# Side-chain swaps in a nanobody against a DUF4357 protein

The target is a DUF4357 domain-containing protein from Bacillota, and the sequence here may be just one domain of it. The nanobody is modelled against a site made of strands and neighbouring loops.

Target sequence: MLLFMKRKSRKSGQVIEASCKRTNEGFVVLQGSHIETIDSESIPPGIKERRQRAKIDENGILQENILFRSPSYAAAFVIGGHVNGLVEWKTKDGVSLKEIENSEEN

Starting nanobody: QVQLQESGGGLVQPGGSLRLSCAASGSKFRFEIAGWYRQPPGKQREWVATIFSSGRTNYADSVKGRFAISRDNAKNTVYLQMNDLKPEDTAVYYCNAYSETDESWGQGTQVTVSS

Here is the predicted structure of the unmutated complex.
């Protein structure tokens, strides 16, 4: 399942556009995603470390696929801060992951 | 279920240009995200470029300024314009595309840059 995040960075004014693939093993943030380069103070420490090790170019473009076990960690990696991935990750049509998972439980 | 077919590869001299095409066949598949990857001789497949449904494009460092990805939604086709080709661009080029639920890969087209 393909999910998207698109938001305007308050610090740069740029539109951050990223994608991930939901798999049986977790959430894969895809190569070519735009990653916010500036960490917020709320960033989880493990995510901060992962962002420092990741292959991200000078323009914030992810050069590798990265697997995360939770949608919130995948979103925090992209945004550089603490976020609710169930709300932030959406289908093309704007359906949130929270809405998808609620419908799958029925 | 969706079949992707690359075309436009071939032999070209350094500094030359090629345009690769990736067309979906046998389906009404619409690309949400599409990309190009390449596999140089004896190396692992590497990412080259991505195009989002918004039209936003992103590139690997090694091809920035020389390659341009684009798409034609009416033809359900993705293109890779390759300019200023170098011997290091020699590889089998694969297209990849996602719908909301499906991921597909082409079988590849050979690009050889040699004098």
């Amino acid at each position: 399942m393909l999910l998207f995040m698109k938001r305007k960075s308050r610090k740069s004014g740029q539109v951050i556009e990223a994608s991930c693939k939901r798999t049986n093993e977790g959430f894969v943030v895809l190569q070519g995603s735009h990653i916010e380069t500036i960490d917020s103070e709320s960033i989880p420490p493990g995510i901060k470390e992962r962002r420092q090790r990741a292959k991200i170019d000078e323009n914030g473009i992810l050069q590798e696929n990265i697997l995360f076990r939770s949608p919130s960690y995948a979103a925090a990696f992209v945004i550089g801060g603490h976020v609710n991935g169930l709300v932030e990750w959406k289908t093309k049509d704007g359906v949130s992951l929270k809405e998808i998972e609620n419908s799958e439980e029925n | 279920q969706v079949q992707l077919q690359e075309s436009g590869g071939g032999l070209v001299q350094p500094g030359g240009s090629l345009r690769l095409s990736c067309a979906a066949s046998g389906s009404k598949f619409r690309f949400e995200i599409a990309g190009w990857y390449r596999q140089p001789p004896g190396k692992q497949r590497e990412w080259v470029a991505t195009i989002f449904s918004s039209g936003r494009t992103n590139y690997a460092d090694s091809v920035k300024g020389r390659f341009a990805i684009s798409r034609d939604n009416a033809k359900n086709t993705v293109y890779l314009q390759m300019n200023d080709l170098k011997p290091e661009d020699t590889a089998v080029y694969y297209c990849n595309a996602y719908s909301e639920t499906d991921e597909s890969w082409g079988q590849g087209t050979q690009v050889t840059v040699s004098s």

Numbering runs sequentially along each chain, without an antibody scheme. On the target, the strands contribute M1, L2, F4, V15, E17, A18 and K21, among others, while the loops supply L30 to H34, much of D57 to Q63, T91 and K92.

All structures and outcomes below are computed from the predicted interface, not measured. Each round starts from the working design, the best so far, and is compared with it.

## Round 1: E100L

Binder E100, in CDR3, makes a backbone-to-backbone hydrogen bond with target L2, rests against T91 and sits near the similarly charged D93. Swapping it for leucine is expected to hurt.

The variant has no reliable predicted placement. Removing a charge repulsion looks attractive, and the contacts don't explain why it fails to pay here.

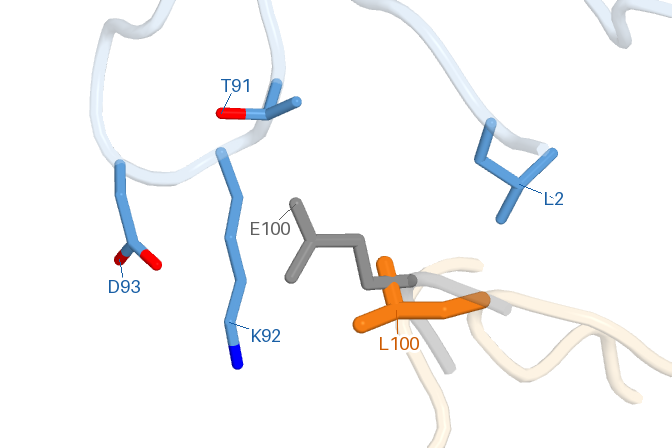
E100L beside target L2, T91 and D93, with the old side chain in gray, the new one in orange and target residues in blue. The close-ups each come from a single predicted structure, whose polar contacts are dashed; the description keeps to bonds found in a majority of the models.

## Round 2: F52L, S54L and E103I

In CDR2, F52 lies against target E17 and S54 hydrogen-bonds to it, while E103 in CDR3 forms a salt bridge with target K21. Making all three aliphatic is expected to hurt.

No dependable complex emerges. Leucine and isoleucine side chains cannot supply the hydrogen bond or the salt bridge, a plausible cost, though the three effects can't be separated.

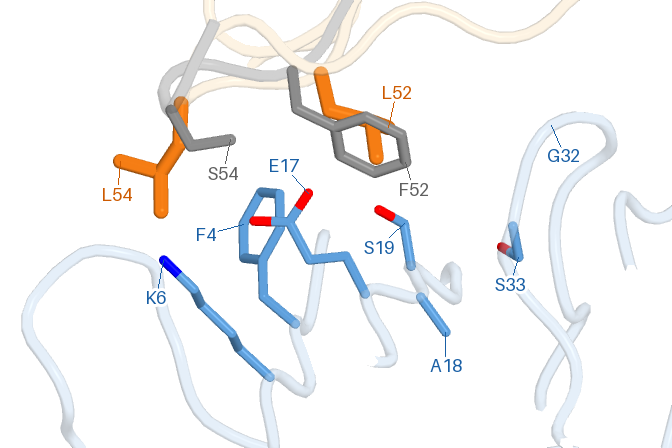
F52L and S54L near target F4, E17 and A18.

## Round 3: F52Y, Y59G and Y98K

Binder F52 contacts target E17, Y59 in CDR2 grazes target D57, I61 and Q63, and Y98 in CDR3 leans on target L2 and L30. Together, these swaps are expected to hurt.

The nanobody's position becomes uncertain. A lysine charge beside two leucines may be unfavorable, and glycine may loosen the end of CDR2.

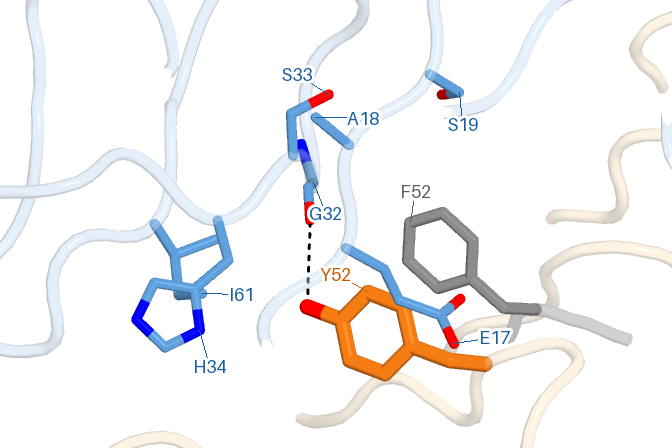
F52Y with target E17, A18, S19 and H34 nearby.

## Round 4: F31I

F31, in CDR1, has no consistent contact with the target. Isoleucine in its place is expected to hurt, so the starting sequence remains the working design.

The prediction doesn't settle on a binding mode. With no contact to lose, the cause is unclear, though a change in loop shape is possible.

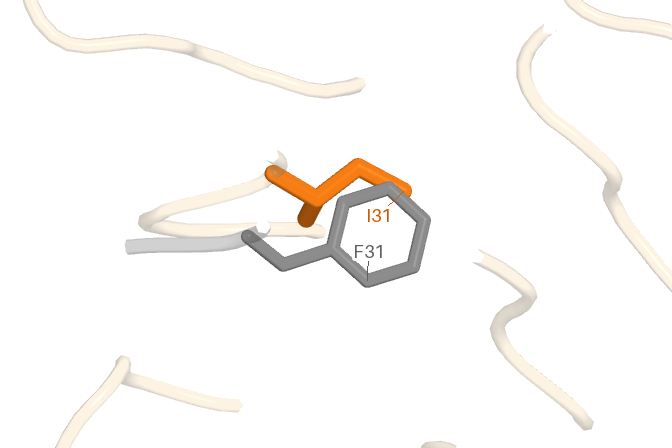
F31I, with no target residue close enough to draw.

## Round 5: F52V, Y98H and E100L

Binder F52 meets target E17, Y98 meets target L2 and L30, and E100 bonds to the target L2 backbone beside T91 and D93. This combination is expected to hurt.

There is no trustworthy placement to inspect. Valine has less reach than phenylalanine, and histidine may suit the leucine patch poorly, but E100L already hurts alone in this background.

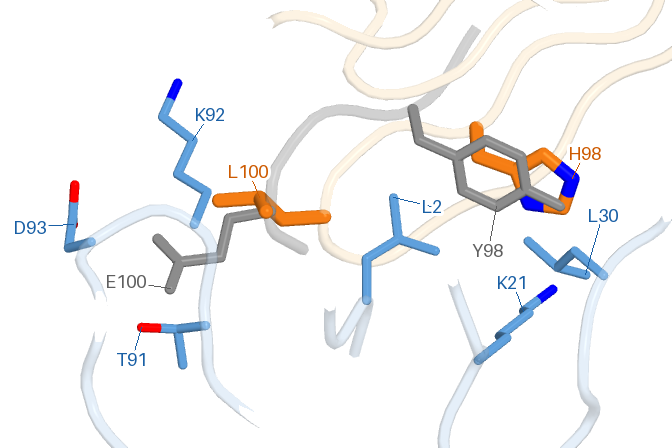
E100L and Y98H among target L2, K21, L30 and T91.

## Round 6: F29S, I33L and T101Y

I33, in CDR1, sits against target L2 and F4. Neither F29 in CDR1 nor T101 in CDR3 touches the target consistently. The trio is expected to help a great deal, and all three swaps enter the working design.

L33 keeps both hydrophobic partners, while S29 and Y101 still lack steady contacts. Elsewhere, binder F52 gains packing against target F4 and A18, and binder R56 stops packing against target E17. Moving the side-chain branch at position 33 outward may let the surfaces fit more closely, but no single swap can take the credit.

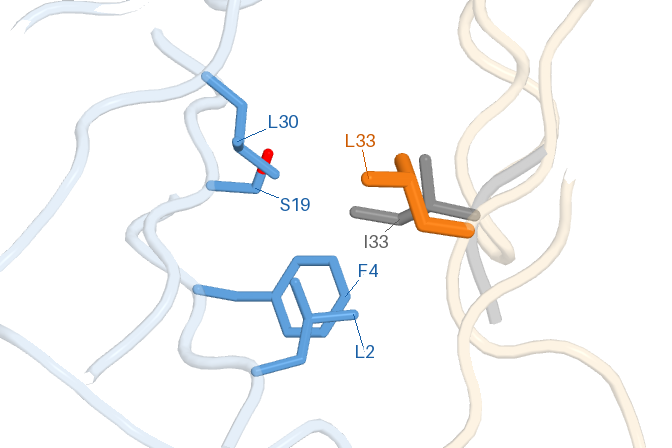
I33L facing target L2, F4, S19 and L30.

## Round 7: Y98L

In the working design, Y98 of CDR3 rests on target L2. Leucine here is expected to help substantially, and it is carried forward.

L98 keeps the contact with target L2 and adds one with K21. Since this swap comes alone, the gain belongs to it. A compact aliphatic group probably fits between a leucine and the hydrocarbon stem of a lysine better than a large ring does.

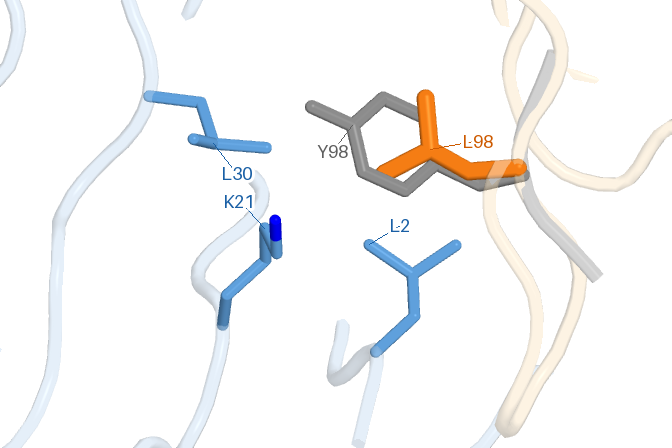
Y98L next to target L2, K21 and L30.

## Round 8: F52V, S54G, R56K and E103T

Binder F52 now covers target F4, E17 and A18, and S54 hydrogen-bonds to E17. R56, also in CDR2, hydrogen-bonds to the target V15 backbone and to H34, against which it also lies. Binder E103 pairs with target K21. Changing all four is expected to hurt badly.

The resulting complex is too uncertain to read. Likely costs abound: valine is smaller, glycine has no hydroxyl, lysine lacks arginine's spread of donors, and threonine has no charge.

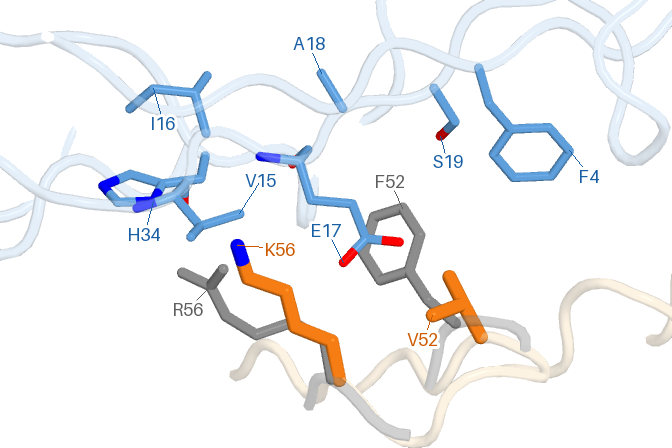
F52V and R56K laid onto the earlier design's pose, near target F4, V15, E17 and H34.

## Round 9: F52L, Y59P, L98I and Y101L

Binder F52 lies on target F4, E17 and A18, and Y59 makes a backbone hydrogen bond to target Q63. In CDR3, L98 contacts target L2 and K21, and Y101 now reaches target M1. These swaps are expected to hurt severely.

No clear binding mode is predicted. Proline restricts the backbone and removes its amide hydrogen, which could disturb the bond to Q63. The other swaps stay hydrophobic but change shape, which may spoil the fit.

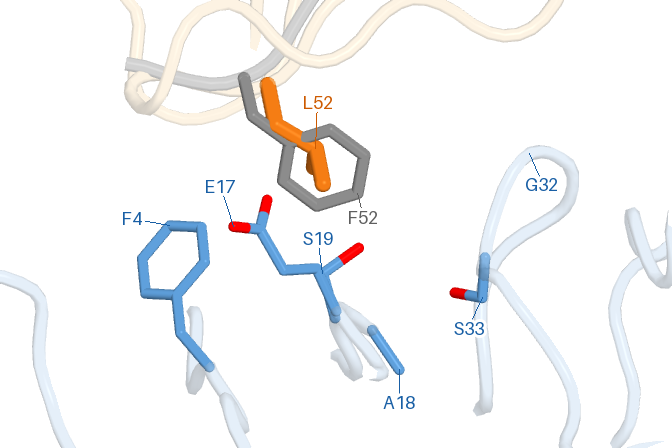
F52L opposite target F4, E17 and A18.

## Round 10: E32M, S53W and Y59H

E32, in CDR1, sits against target F4 and K92. In CDR2, S53 also contacts K92, and Y59 has its backbone bond to target Q63. The set is expected to hurt considerably.

M32 keeps F4 and K92 and adds target L2, but W53 only brushes K92 and H59 has no steady contact. Binder D61 also loses its backbone bond to Q63, while gaining packing on target D57, and binder W47 gains target I61. The extra packing apparently doesn't make up for the lost hydrogen bonds.

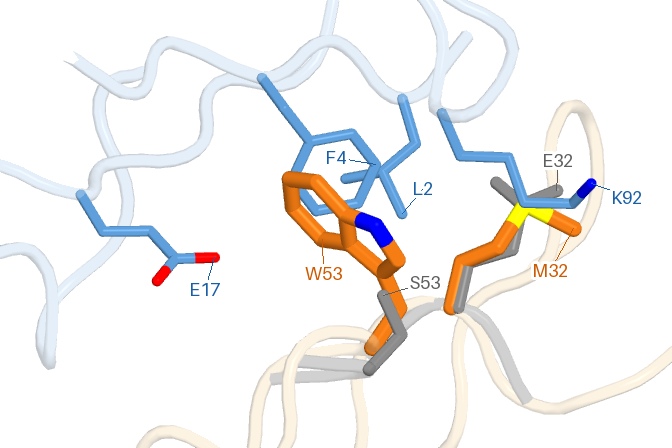
E32M and S53W with target L2, F4, E17 and K92.

## Round 11: F31I, E32G, T57A and E100L

Binder F31 and T57, the latter in CDR2, have no lasting contacts. E32 lies against target F4 and K92, and E100 has its backbone bond to target L2. As a group, the swaps are expected to help, and all four join the working design.

I31 makes a backbone hydrogen bond to target K92. L100 keeps the L2 bond and packs against target M1 and T91, both of which offer nonpolar surface. Binder G32 only skims target L2, F4 and K92, and A57 has no steady partner.

F31I and E100L each hurt alone in the starting design, so their effect may depend on context. Perhaps glycine lets CDR1 bend toward K92, or the earlier swaps have reseated the loops.

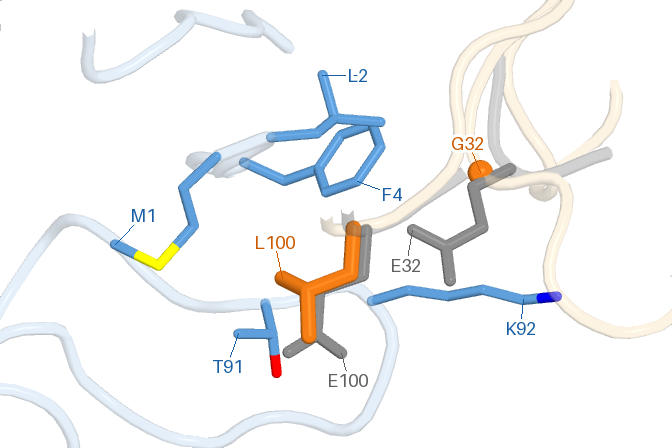
E100L and E32G around target M1, L2, F4, T91 and K92.

## Round 12: R30L, G32F, T50S and L98A

In CDR1, R30 grazes target K92 and G32 grazes target L2, F4 and K92. T50, in CDR2, lightly touches target Q31 and G32, while binder L98 sits against target L2 and K21. This set is expected to hurt a lot.

The variant can't be placed with confidence. Alanine probably gives up the packing that leucine provides at 98, and phenylalanine may crowd CDR1.

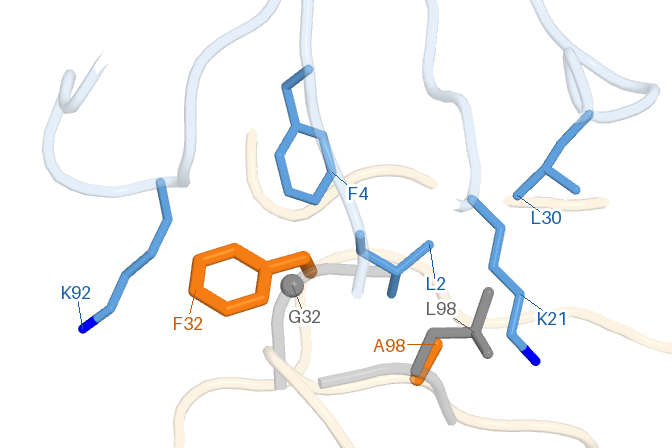
G32F and L98A near target L2, F4, K21 and K92.

## Round 13: S29D, G32A, T50A and N58F

Binder S29 now has a backbone hydrogen bond to target K92, and binder G32 and T50 make the light contacts just described. N58, in CDR2, hydrogen-bonds to the backbone of target G32 and packs against it and I61. The four swaps are expected to hurt greatly.

No convincing arrangement is predicted. Phenylalanine cannot replace asparagine's side-chain hydrogen bond, making N58F a suspect. Both this round and the previous one also alter binder positions 32 and 50, so those may matter too.

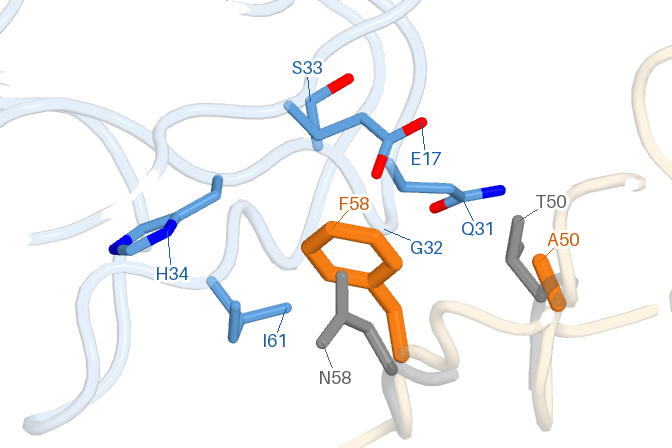
N58F and T50A laid onto the earlier design's pose, beside target Q31, G32 and I61.

## Round 14: S54I

S54, in CDR2, hydrogen-bonds to target E17. Replacing it with isoleucine is expected to hurt sharply.

I54 loses that bond and merely brushes target K6. Farther away, binder L100 loses its packing on target M1, and binder D61 is no longer close to the like charge of target E58. A small hydroxyl seems to suit the E17 carboxylate, whereas a bulky nonpolar group may shift the whole interface.

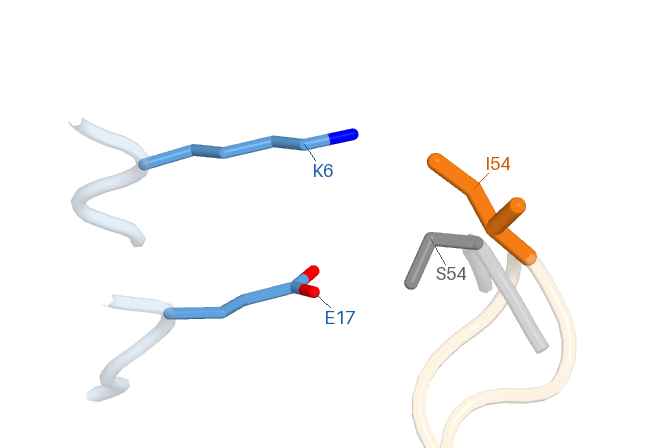
S54I with target K6 and E17.

## Round 15: R30S

R30, in CDR1, makes only glancing contact with target K92. Serine is expected to make little difference, and the working design keeps arginine.

S30 touches K92 just as lightly, suggesting that neither the length nor the charge of this side chain contributes much.

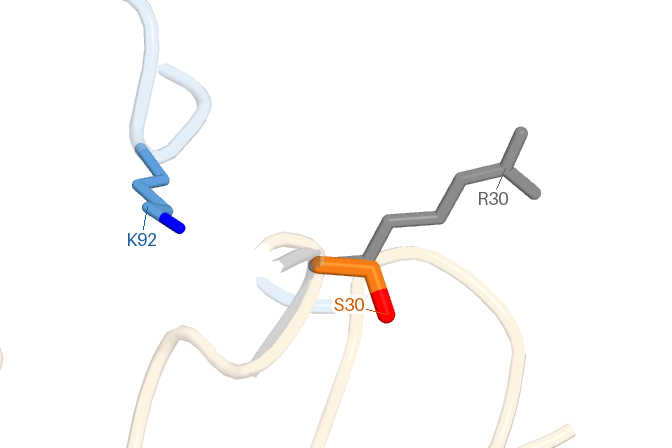
R30S beside target K92.

## Round 16: S99M

S99, in CDR3, just reaches target L2. Methionine is expected neither to help nor to hurt appreciably, so serine stays.

M99 still only grazes L2. Its extra hydrophobic bulk probably isn't directed at the target.

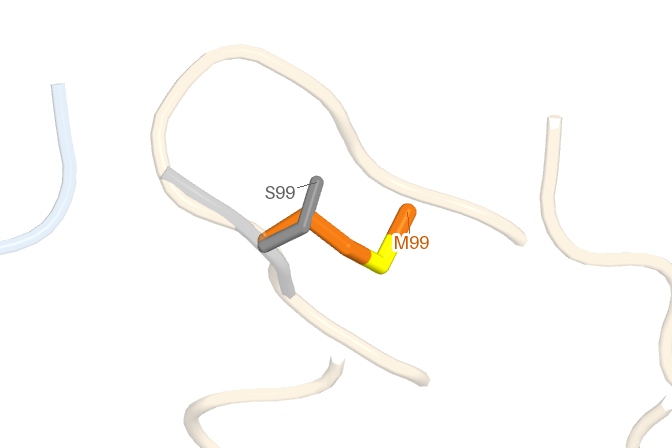
S99M, with no target residue near enough to show.

## The final design

The best design is the one from round 11, carrying F29S, F31I, E32G, I33L, T57A, Y98L, E100L and T101Y. Its interface is confidently modelled, and it is predicted to be far better than the start.

Final nanobody: QVQLQESGGGLVQPGGSLRLSCAASGSKSRIGLAGWYRQPPGKQREWVATIFSSGRANYADSVKGRFAISRDNAKNTVYLQMNDLKPEDTAVYYCNALSLYDESWGQGTQVTVSS

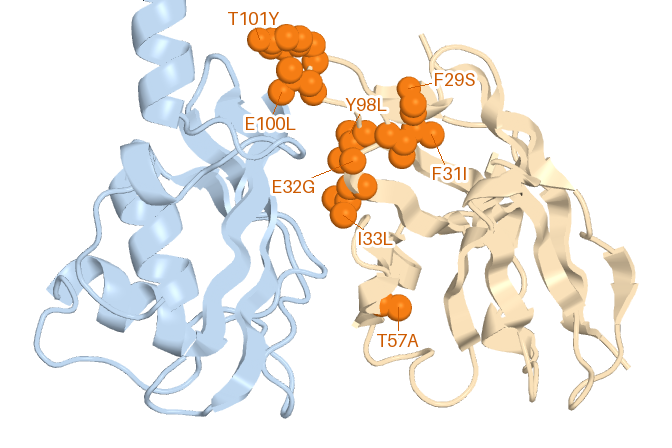
The whole final complex, with the target in pale blue, the binder in pale orange and the side chains that differ from the start as orange spheres.

## What this target wants from a binder

The predictions favor well-fitted hydrophobic side chains over target M1, L2 and F4, supplied by binder L33, F52, L98, L100 and Y101. Leucine at 98 has the clearest support. Every variant replacing F52 fares worse, although each carries other swaps too.

Around that patch, they favor matched polar partners, most clearly a small hydrogen-bonding residue at binder 54 for target E17. Binder R56 serves target V15 and H34, and N58 serves target G32. Binder E103 pairs with target K21, and K64 with target D57 and E58. Framework W47 lies on target Q31, G32 and Q63. Backbone hydrogen bonds tie binder 29 and 31 to target K92, 59 and 61 to Q63, and 100 to L2.

The predictions argue against nonpolar bulk at binder 54 and, less directly, against stripping the other polar partners, replacing Y59 or enlarging G32. The swaps tried alone at binder 30 and 99 change little. Added hydrophobicity is favored only where it fits, and a swap that hurts in one background can be worth retesting once its neighbours change.